Designing an antibody Fv against a Streptomyces DUF4404 family protein

A helical glutamate, ringed by antibody hydroxyl groups and an arginine, marks this site on a DUF4404 family protein from Streptomyces. All structures and binding outcomes here are computed predictions, not measurements.

Target: MSVQDLRHRLESLRERLDEQPALAPREREEIRALIDKIEDRLRTGDTTSHSGLTHGVSLSAERFEADHPGVAGALRGIGVALANIGI

Starting Fv: VH: DVQLVESGGGLVQPGGSRKLSCAASGFTFSKKRIHWVRQAPEMGLEWVAYISGRTGRAYYGDTVKGRFTISRDNPKNTLFLQMTSLRSEDTAMYYCARGRLTPDGGLITMAYWGQGTSVTVSS VL: NIMLTQSPSSLAVSAGERVTMSCKSTQSLFDIFEGINYLAWYQQKPGQSPKLLIYWASTRDSGVPDRFTGSGSGTDFTLTINSVQPEDLAVYYCHQGGFPYTFGGGTKLEIK

The two are predicted to dock like this:
Amino acid sequence: MSVQDLRHRLESLRERLDEQPALAPREREEIRALIDKIEDRLRTGDTTSHSGLTHGVSLSAERFEADHPGVAGALRGIGVALANIGI
Amino acid sequence: DVQLVESGGGLVQPGGSRKLSCAASGFTFSKKRIHWVRQAPEMGLEWVAYISGRTGRAYYGDTVKGRFTISRDNPKNTLFLQMTSLRSEDTAMYYCARGRLTPDGGLITMAYWGQGTSVTVSS
Amino acid sequence: NIMLTQSPSSLAVSAGERVTMSCKSTQSLFDIFEGINYLAWYQQKPGQSPKLLIYWASTRDSGVPDRFTGSGSGTDFTLTINSVQPEDLAVYYCHQGGFPYTFGGGTKLEIK
């Protein structure tokens, strides 16, 4: 719902990635890059185009559903929070 | 073993300032979110703030926002709480606390606690 | 902010008795994306710092005796001690892991 809720969710996912030995390094890097893009959007306050970012989060959650359902769940929560704040 | 040791408490007058420290050992400090939690005799436990390990971003409870600043010195494995504009309701035992990940990757917010340092705000 | 109300505020029981205590949340603590109730229980013995007992409503932390049982979902949660021991003298706090974090007011357990 709020920007602070989204930031908190991003902080939590980032911390969980550091402690997930089952994630391949490339998978970890891809999720970090996605987190960084969201954080950059929050920092700039750019609201002009966010549909690609929200879509990218949804696709990432789908890719992780089978092997990392906890990560997929966290990404879905982030996607909804991102859509709700409209950035 | 994980250890968290708070210090810097004491008696302070209303409106005054105080800086608390939390010395950490037994884990990679720079990667971990660390919290301050306080306990007042009549108010129970209250989350005060946390600071992220990776981003260094700080988050505050509503009652302390604008008056307290959480920070960390990663080379020294030390967490700080700078308190200003202190009020009688800030009188409490102040704990630092660290989260833990479960084996299945879930996050436990406050799994390890220090012994606390007492702050008394009184004239 | 999510408020947690614990009841009773205190109680006294004899060793070996069964104890239940309640934690009620103003909002659901169930995260539909992860399927987890973000509710924890902490034990604080006299003169000590809080110690984690239960996380995710019902999962015992490592080393916690099986007489401690957490249950409930959504807004209503219960901590049960099936056969209270003298060393269970403490205040018990619930805690919610949504943001911002909050604690209940505590339930003080005394042993007669």

Numbering runs sequentially along each chain. That glutamate, target Glu11, meets heavy-chain Ser52, Thr55, Arg57 and Tyr59. Target Glu15, Asp18 and Glu19 continue an acidic stripe along the helix. Each variant is compared with the reference, the best design so far, and its changes carry forward only if it becomes the new reference.

Is changing heavy-chain arginine 33 to histidine and tyrosine 50 to arginine deleterious?

Result: Yes, severely, in the prediction. Heavy-chain Arg33 bonds to target Ser12 and Glu15, while Tyr50 hydrogen-bonds to and rests against target His8. The variant cannot be placed reliably, so its contacts are unknown.

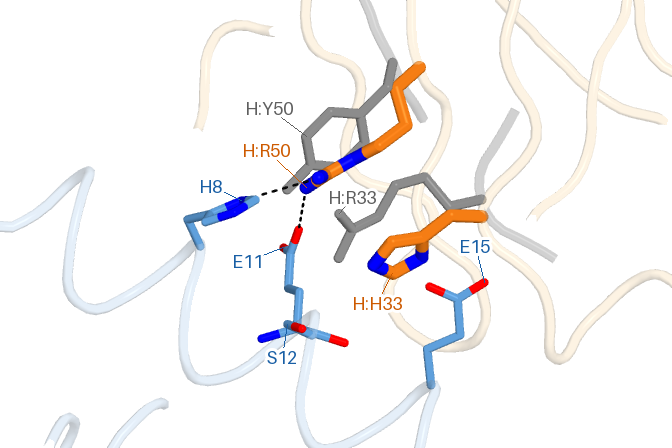
Heavy-chain arginine 33 to histidine and tyrosine 50 to arginine (old gray, new orange), with target His8, Ser12 and Glu15 in blue. Only one of the repeated predictions is pictured each time, with dashes for its possible hydrogen bonds; the text follows the consensus of the predictions, so the two can differ.

Good or bad for binding: heavy-chain lysine 32 to arginine and leucine 101 to phenylalanine?

Result: Neither; predicted binding is about level, and the reference stays. Arginine keeps the salt bridge to target Glu19. Phenylalanine covers target Arg16 and Glu19 as leucine does, adding Glu15.

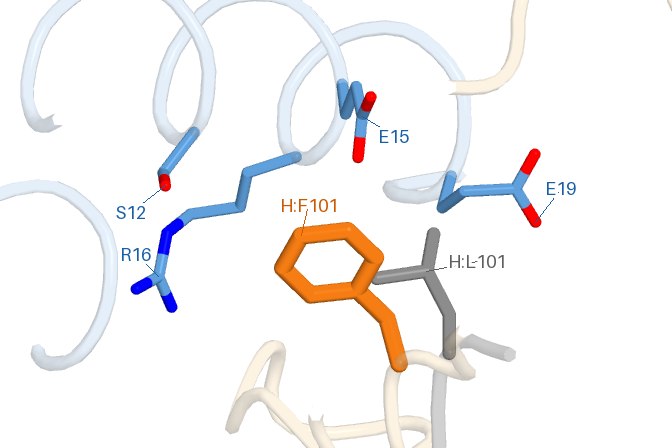
Heavy-chain leucine 101 to phenylalanine, with target Glu15, Arg16 and Glu19.

Is changing heavy-chain leucine 101 to alanine and glycine 106 to glutamine bad news?

Result: No, predicted binding rises, and this becomes the reference. Alanine keeps contact with target Glu19 but releases Arg16, which the glutamine now lies against. Sharing that surface may suit the loop better.

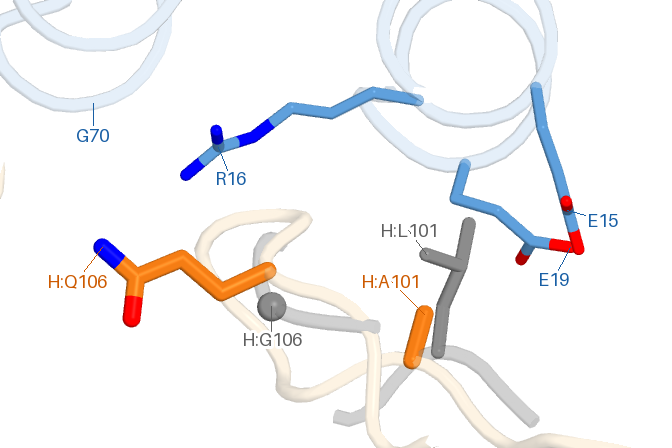
Heavy-chain leucine 101 to alanine and glycine 106 to glutamine, with target Arg16 and Glu19.

Is changing heavy-chain arginine 33 to histidine and light-chain phenylalanine 33 to leucine deleterious?

Result: Yes, modelled binding is far worse, with no dependable placement. Histidine, short and mostly neutral, probably cannot replace the salt bridge to target Glu15. Leucine may cover target Gly73, Arg76, Gly77 and Val80 less well than a flat ring.

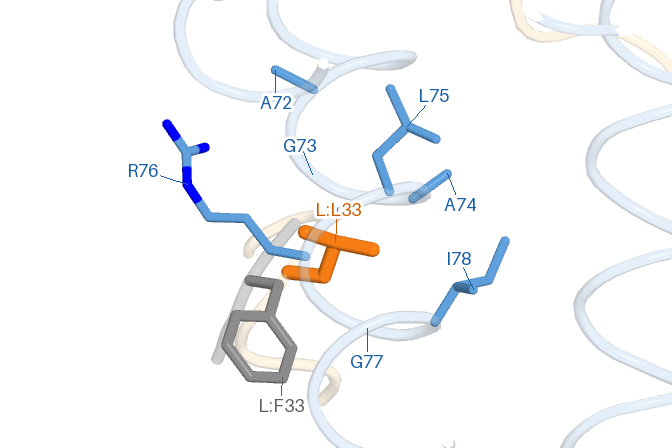
Light-chain phenylalanine 33 to leucine, overlaid on the reference pose, with target Gly73, Arg76 and Gly77.

Good or bad: heavy-chain leucine 107 to tryptophan and light-chain tyrosine 101 to arginine?

Result: Predicted to be very bad, leaving the complex uncertain. Tryptophan may crowd leucine's place against target Ser12 and Glu15, or arginine's charge may be unwelcome where tyrosine meets target His8.

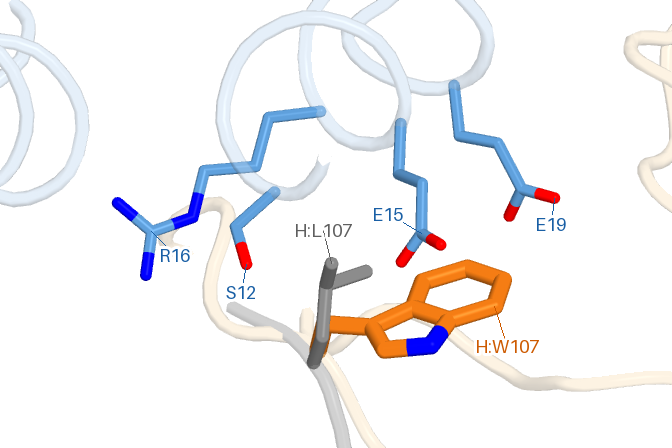
Heavy-chain leucine 107 to tryptophan, with target Ser12 and Glu15.

Is changing heavy-chain lysine 31 to arginine and light-chain tyrosine 101 to glutamine bad news?

Result: No, computed binding improves, giving a new reference. Neither new residue touches the target steadily. Tyrosine's packing against target His8 disappears, but the light-chain Gly97 backbone now hydrogen-bonds to that histidine, and light-chain Phe99 meets target Gln4. The benefit may be indirect.

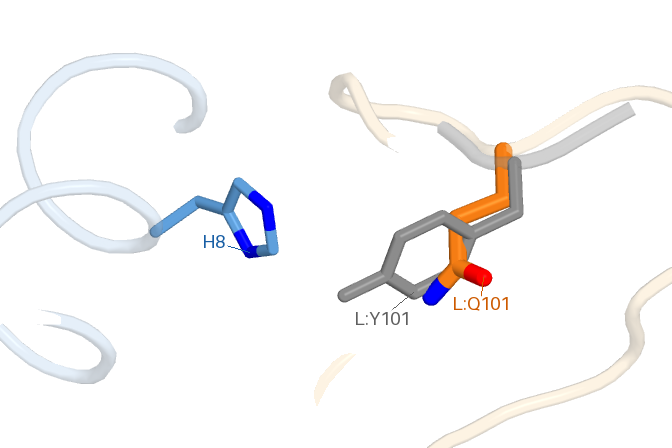
Light-chain tyrosine 101 to glutamine, with target His8.

Is changing heavy-chain alanine 101 to arginine and leucine 107 to isoleucine deleterious?

Result: Yes, predicted binding drops sharply. Arginine gains a salt bridge to target Glu15, but isoleucine leaves that glutamate and only grazes target Ser12. Light-chain Gly97 also loses its hydrogen bond. These losses may outweigh the new bridge in this setting.

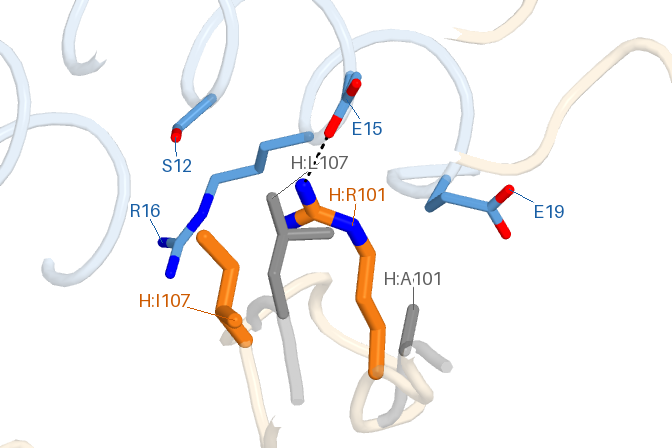
Heavy-chain alanine 101 to arginine and leucine 107 to isoleucine, with target Ser12, Glu15 and Glu19.

Good or bad: heavy-chain tyrosine 50 to leucine and light-chain aspartate 31 to lysine?

Result: Very bad in the model, with no trustworthy arrangement. Leucine cannot reproduce tyrosine's hydrogen bond to target His8, and lysine may repel target Arg9, which the aspartate brushes.

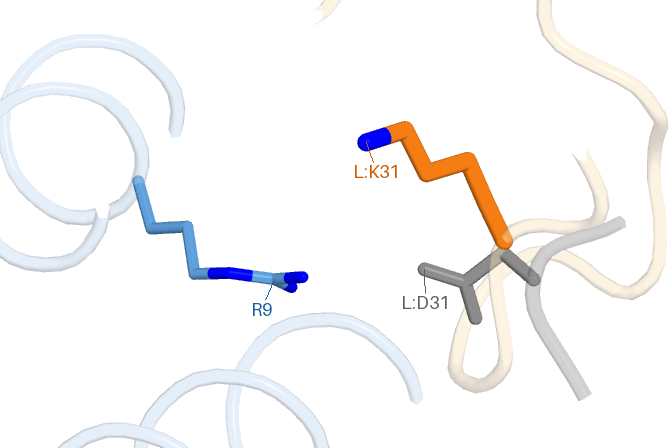
Light-chain aspartate 31 to lysine, overlaid on the reference pose, with target Arg9.

Is changing heavy-chain arginine 31 to lysine, lysine 32 to arginine and leucine 107 to isoleucine, plus light-chain glycine 98 to tyrosine, bad news?

Result: Yes, predicted binding suffers greatly. The bridge to target Glu19 survives, isoleucine loses target Ser12, and tyrosine merely skims target His8 and Arg9. Heavy-chain Arg57 nears the like-charged target Arg7. These modest shifts hardly explain the drop.

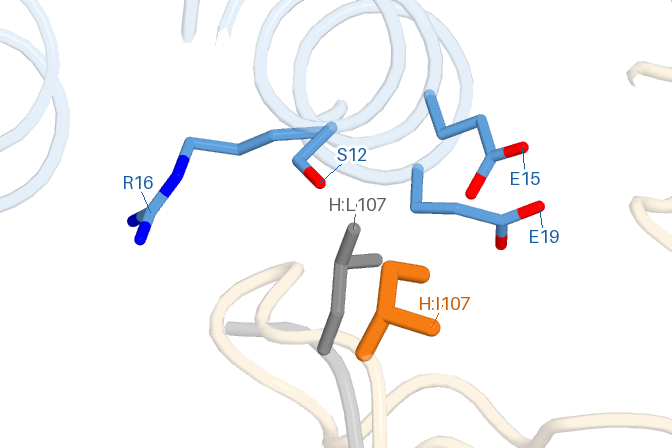
Heavy-chain leucine 107 to isoleucine, with target Ser12 and Glu15.

Is changing heavy-chain arginine 33 to lysine and leucine 107 to phenylalanine deleterious?

Result: Yes, strongly, by prediction, and the placement is unreliable. Lysine keeps the charge but lacks arginine's forked tip, which may be needed to engage target Ser12 and Glu15 together. Phenylalanine could also crowd that spot.

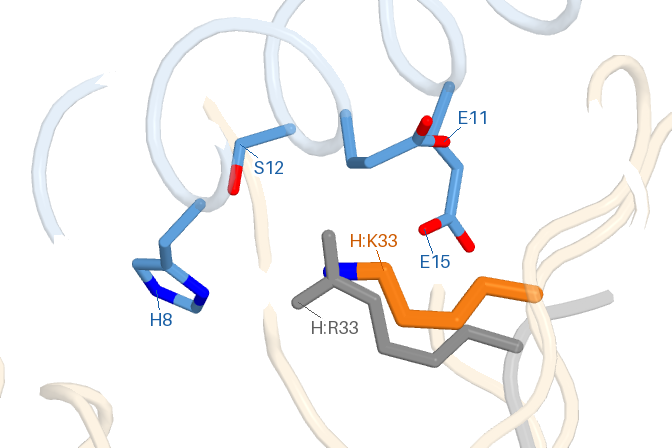
Heavy-chain arginine 33 to lysine, with target Ser12 and Glu15.

Good or bad: heavy-chain alanine 101 to phenylalanine and methionine 110 to phenylalanine, plus light-chain phenylalanine 33 to tyrosine and tyrosine 38 to lysine?

Result: Bad; expected binding is much weaker. Heavy-chain Phe101 adds packing, but light-chain Tyr33 loses target Gly73, and heavy-chain Leu107 loses target Ser12 and Glu15. The lysine sits near target Arg9, possibly repelling it.

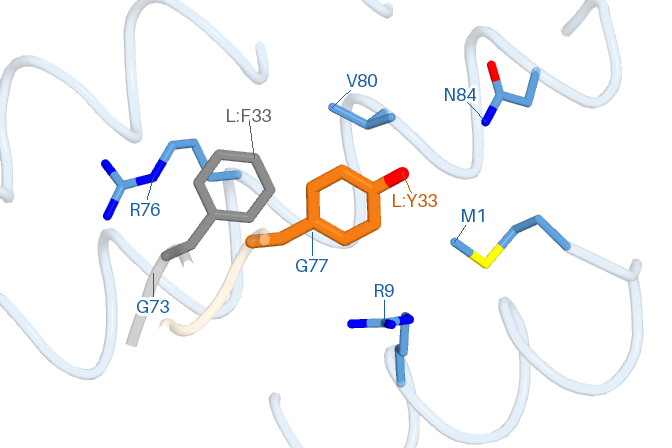
Light-chain phenylalanine 33 to tyrosine, with target Gly73, Arg76, Gly77 and Val80.

Is changing heavy-chain arginine 57 to glycine, alanine 101 to valine, glycine 105 to serine and leucine 107 to phenylalanine bad news?

Result: Yes, computed binding falls steeply, and no credible complex emerges. Glycine cannot supply arginine's salt bridges to target Glu11 and Glu39, though added bulk at the other positions may also matter.

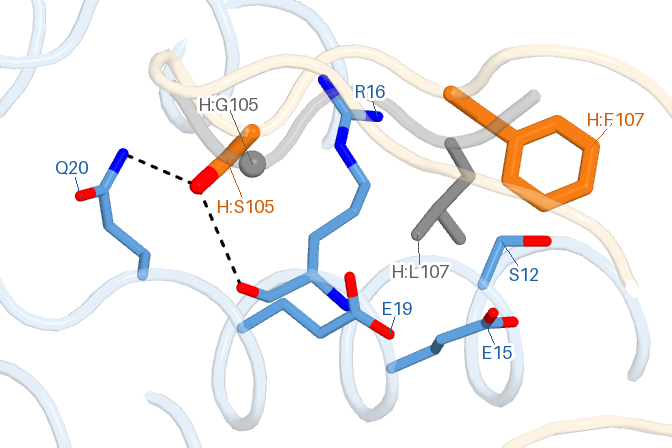
Heavy-chain glycine 105 to serine and leucine 107 to phenylalanine, with target Glu15, Arg16 and Glu19.

Is changing heavy-chain threonine 55 to serine, plus light-chain aspartate 31 to tyrosine, phenylalanine 33 to tyrosine and phenylalanine 99 to leucine, deleterious?

Result: Yes, the prediction is far worse and its geometry uncertain. In the reference, the threonine hydrogen-bonds to target Glu11, light-chain Phe33 covers the patch around target Gly77, and light-chain Phe99 meets target Gln4 and His8. No single cause stands out.

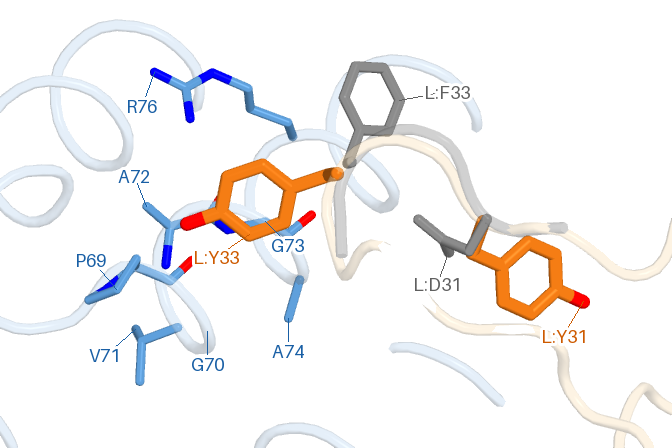
Light-chain phenylalanine 33 to tyrosine and aspartate 31 to tyrosine, overlaid on the reference pose, with target Gly70, Gly73 and Arg76.

Good or bad: heavy-chain tyrosine 59 to alanine and light-chain glycine 98 to leucine?

Result: Very bad for modelled binding. Tyrosine lies against target Arg7 and Glu11 and hydrogen-bonds to the latter, whereas neither new residue makes steady contact. Losing the ring and hydroxyl plausibly hurts, though replacing glycine could also strain its loop.

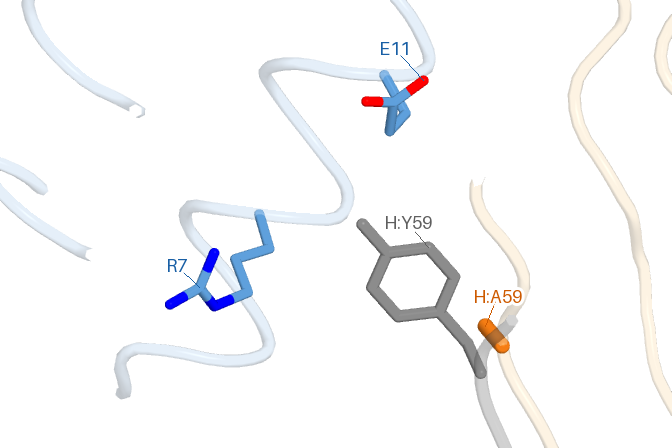
Heavy-chain tyrosine 59 to alanine, with target Arg7 and Glu11.

Is changing heavy-chain tyrosine 50 to methionine and arginine 57 to threonine bad news?

Result: Yes, predicted binding suffers badly, without a convincing placement. Methionine offers no hydroxyl to target His8, and threonine no charge to target Glu11 and Glu39. Either loss could be responsible.

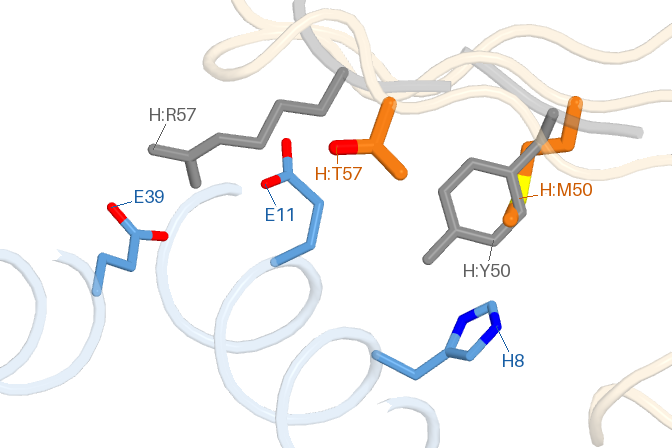
Heavy-chain arginine 57 to threonine and tyrosine 50 to methionine, with target His8, Glu11 and Glu39.

Is changing heavy-chain lysine 32 to tyrosine and arginine 57 to glutamate deleterious?

Result: Yes, computed binding is far poorer, and the complex is unresolved. Both original residues form salt bridges. Tyrosine cannot keep the one to target Glu19, and glutamate probably repels target Glu11 and Glu39.

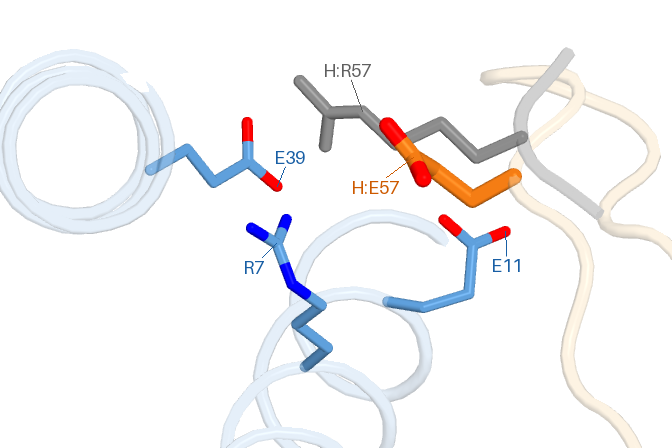
Heavy-chain arginine 57 to glutamate, with target Arg7, Glu11 and Glu39.

Good or bad: heavy-chain arginine 54 to valine, alanine 101 to arginine and leucine 107 to isoleucine, plus light-chain glutamine 101 to phenylalanine?

Result: Good; predicted binding improves, and this becomes the reference. Valine rests against target Glu15 and Asp18 and removes a positive charge near target Arg32, while heavy-chain Arg31 takes over the Asp18 salt bridge. Heavy-chain Arg101 pairs with target Glu15 and Glu19, isoleucine loses steady contact, and phenylalanine puts a ring against target His8. The same heavy-chain 101 and 107 changes fare badly by themselves, so valine, phenylalanine or both apparently make the difference.

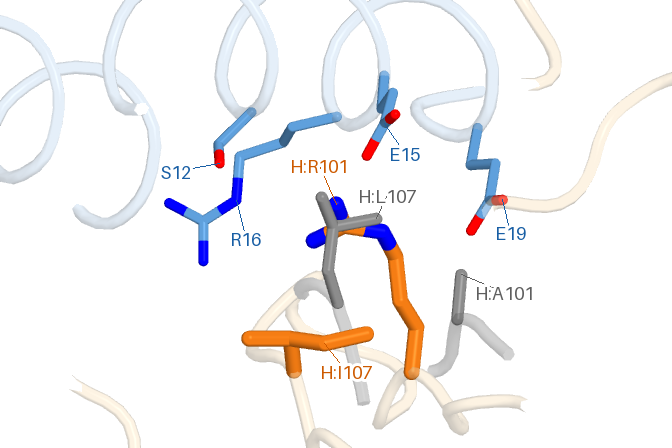
Heavy-chain alanine 101 to arginine and leucine 107 to isoleucine, with target Glu15, Arg16 and Glu19.

Is changing heavy-chain isoleucine 34 to methionine and light-chain glutamate 34 to glutamine bad news?

Result: No, expected binding rises, and both changes are kept. Glutamine trades a salt bridge with target Arg16 for a hydrogen bond to the target Gly70 backbone and packing against Gly73. Its amide, able to donate hydrogen bonds, may suit this exposed backbone. Methionine makes no steady target contact, so any contribution is probably indirect.

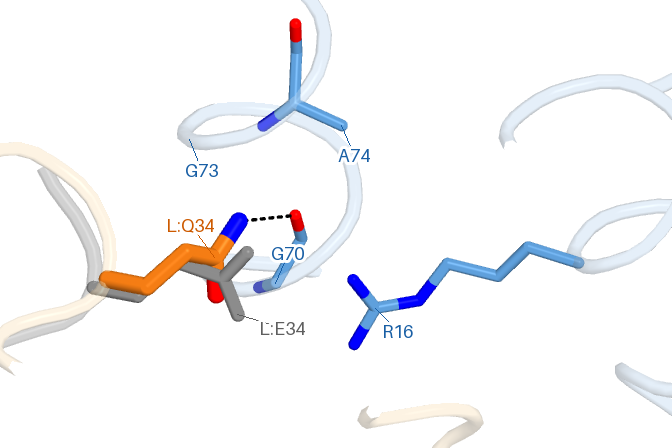
Light-chain glutamate 34 to glutamine, with target Arg16, Gly70 and Gly73.

This last variant is the best overall, with a confidently modelled interface and far better predicted binding than the start. It carries heavy-chain Arg31, Met34, Val54, Arg101, Gln106 and Ile107, and light-chain Gln34 and Phe101.

Final Fv: VH: DVQLVESGGGLVQPGGSRKLSCAASGFTFSRKRMHWVRQAPEMGLEWVAYISGVTGRAYYGDTVKGRFTISRDNPKNTLFLQMTSLRSEDTAMYYCARGRRTPDGQIITMAYWGQGTSVTVSS VL: NIMLTQSPSSLAVSAGERVTMSCKSTQSLFDIFQGINYLAWYQQKPGQSPKLLIYWASTRDSGVPDRFTGSGSGTDFTLTINSVQPEDLAVYYCHQGGFPFTFGGGTKLEIK

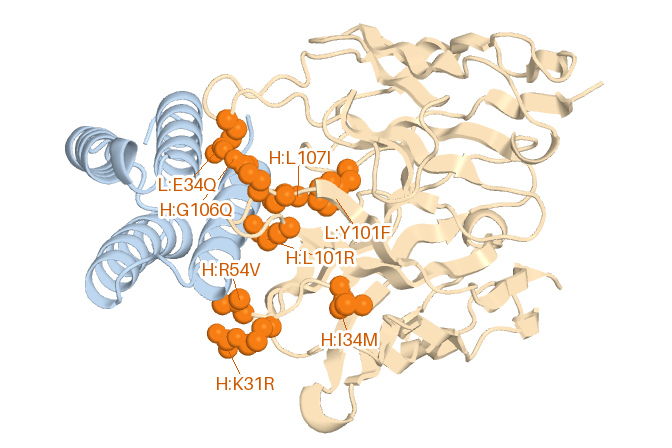
The final complex, with the target pale blue, the binder pale orange and side chains that differ from the start as orange spheres.

The predictions favor arginines facing the target's acids: heavy-chain Arg57 at target Glu11 and Glu39, heavy-chain Arg33 and Arg101 at target Glu15, and heavy-chain Arg31 at target Asp18. Hydroxyls from heavy-chain Ser52, Thr55 and Tyr59 complete the hold on Glu11. They also favor aromatic rings around target His8, from heavy-chain Tyr50 and light-chain Phe99 and Phe101, although glutamine is accepted at that last position. The target's glycine-rich helix suits the flat ring of light-chain Phe33 and the amide of light-chain Gln34.

The predictions disfavor replacing heavy-chain Arg33, Tyr50, Arg57 or Tyr59, or light-chain Phe33 or Gly98. They also argue against aromatic bulk at heavy-chain 107 and positive charge near target Arg9. Every variant combines changes, so these preferences are inferences, and each is best judged alongside its neighbors.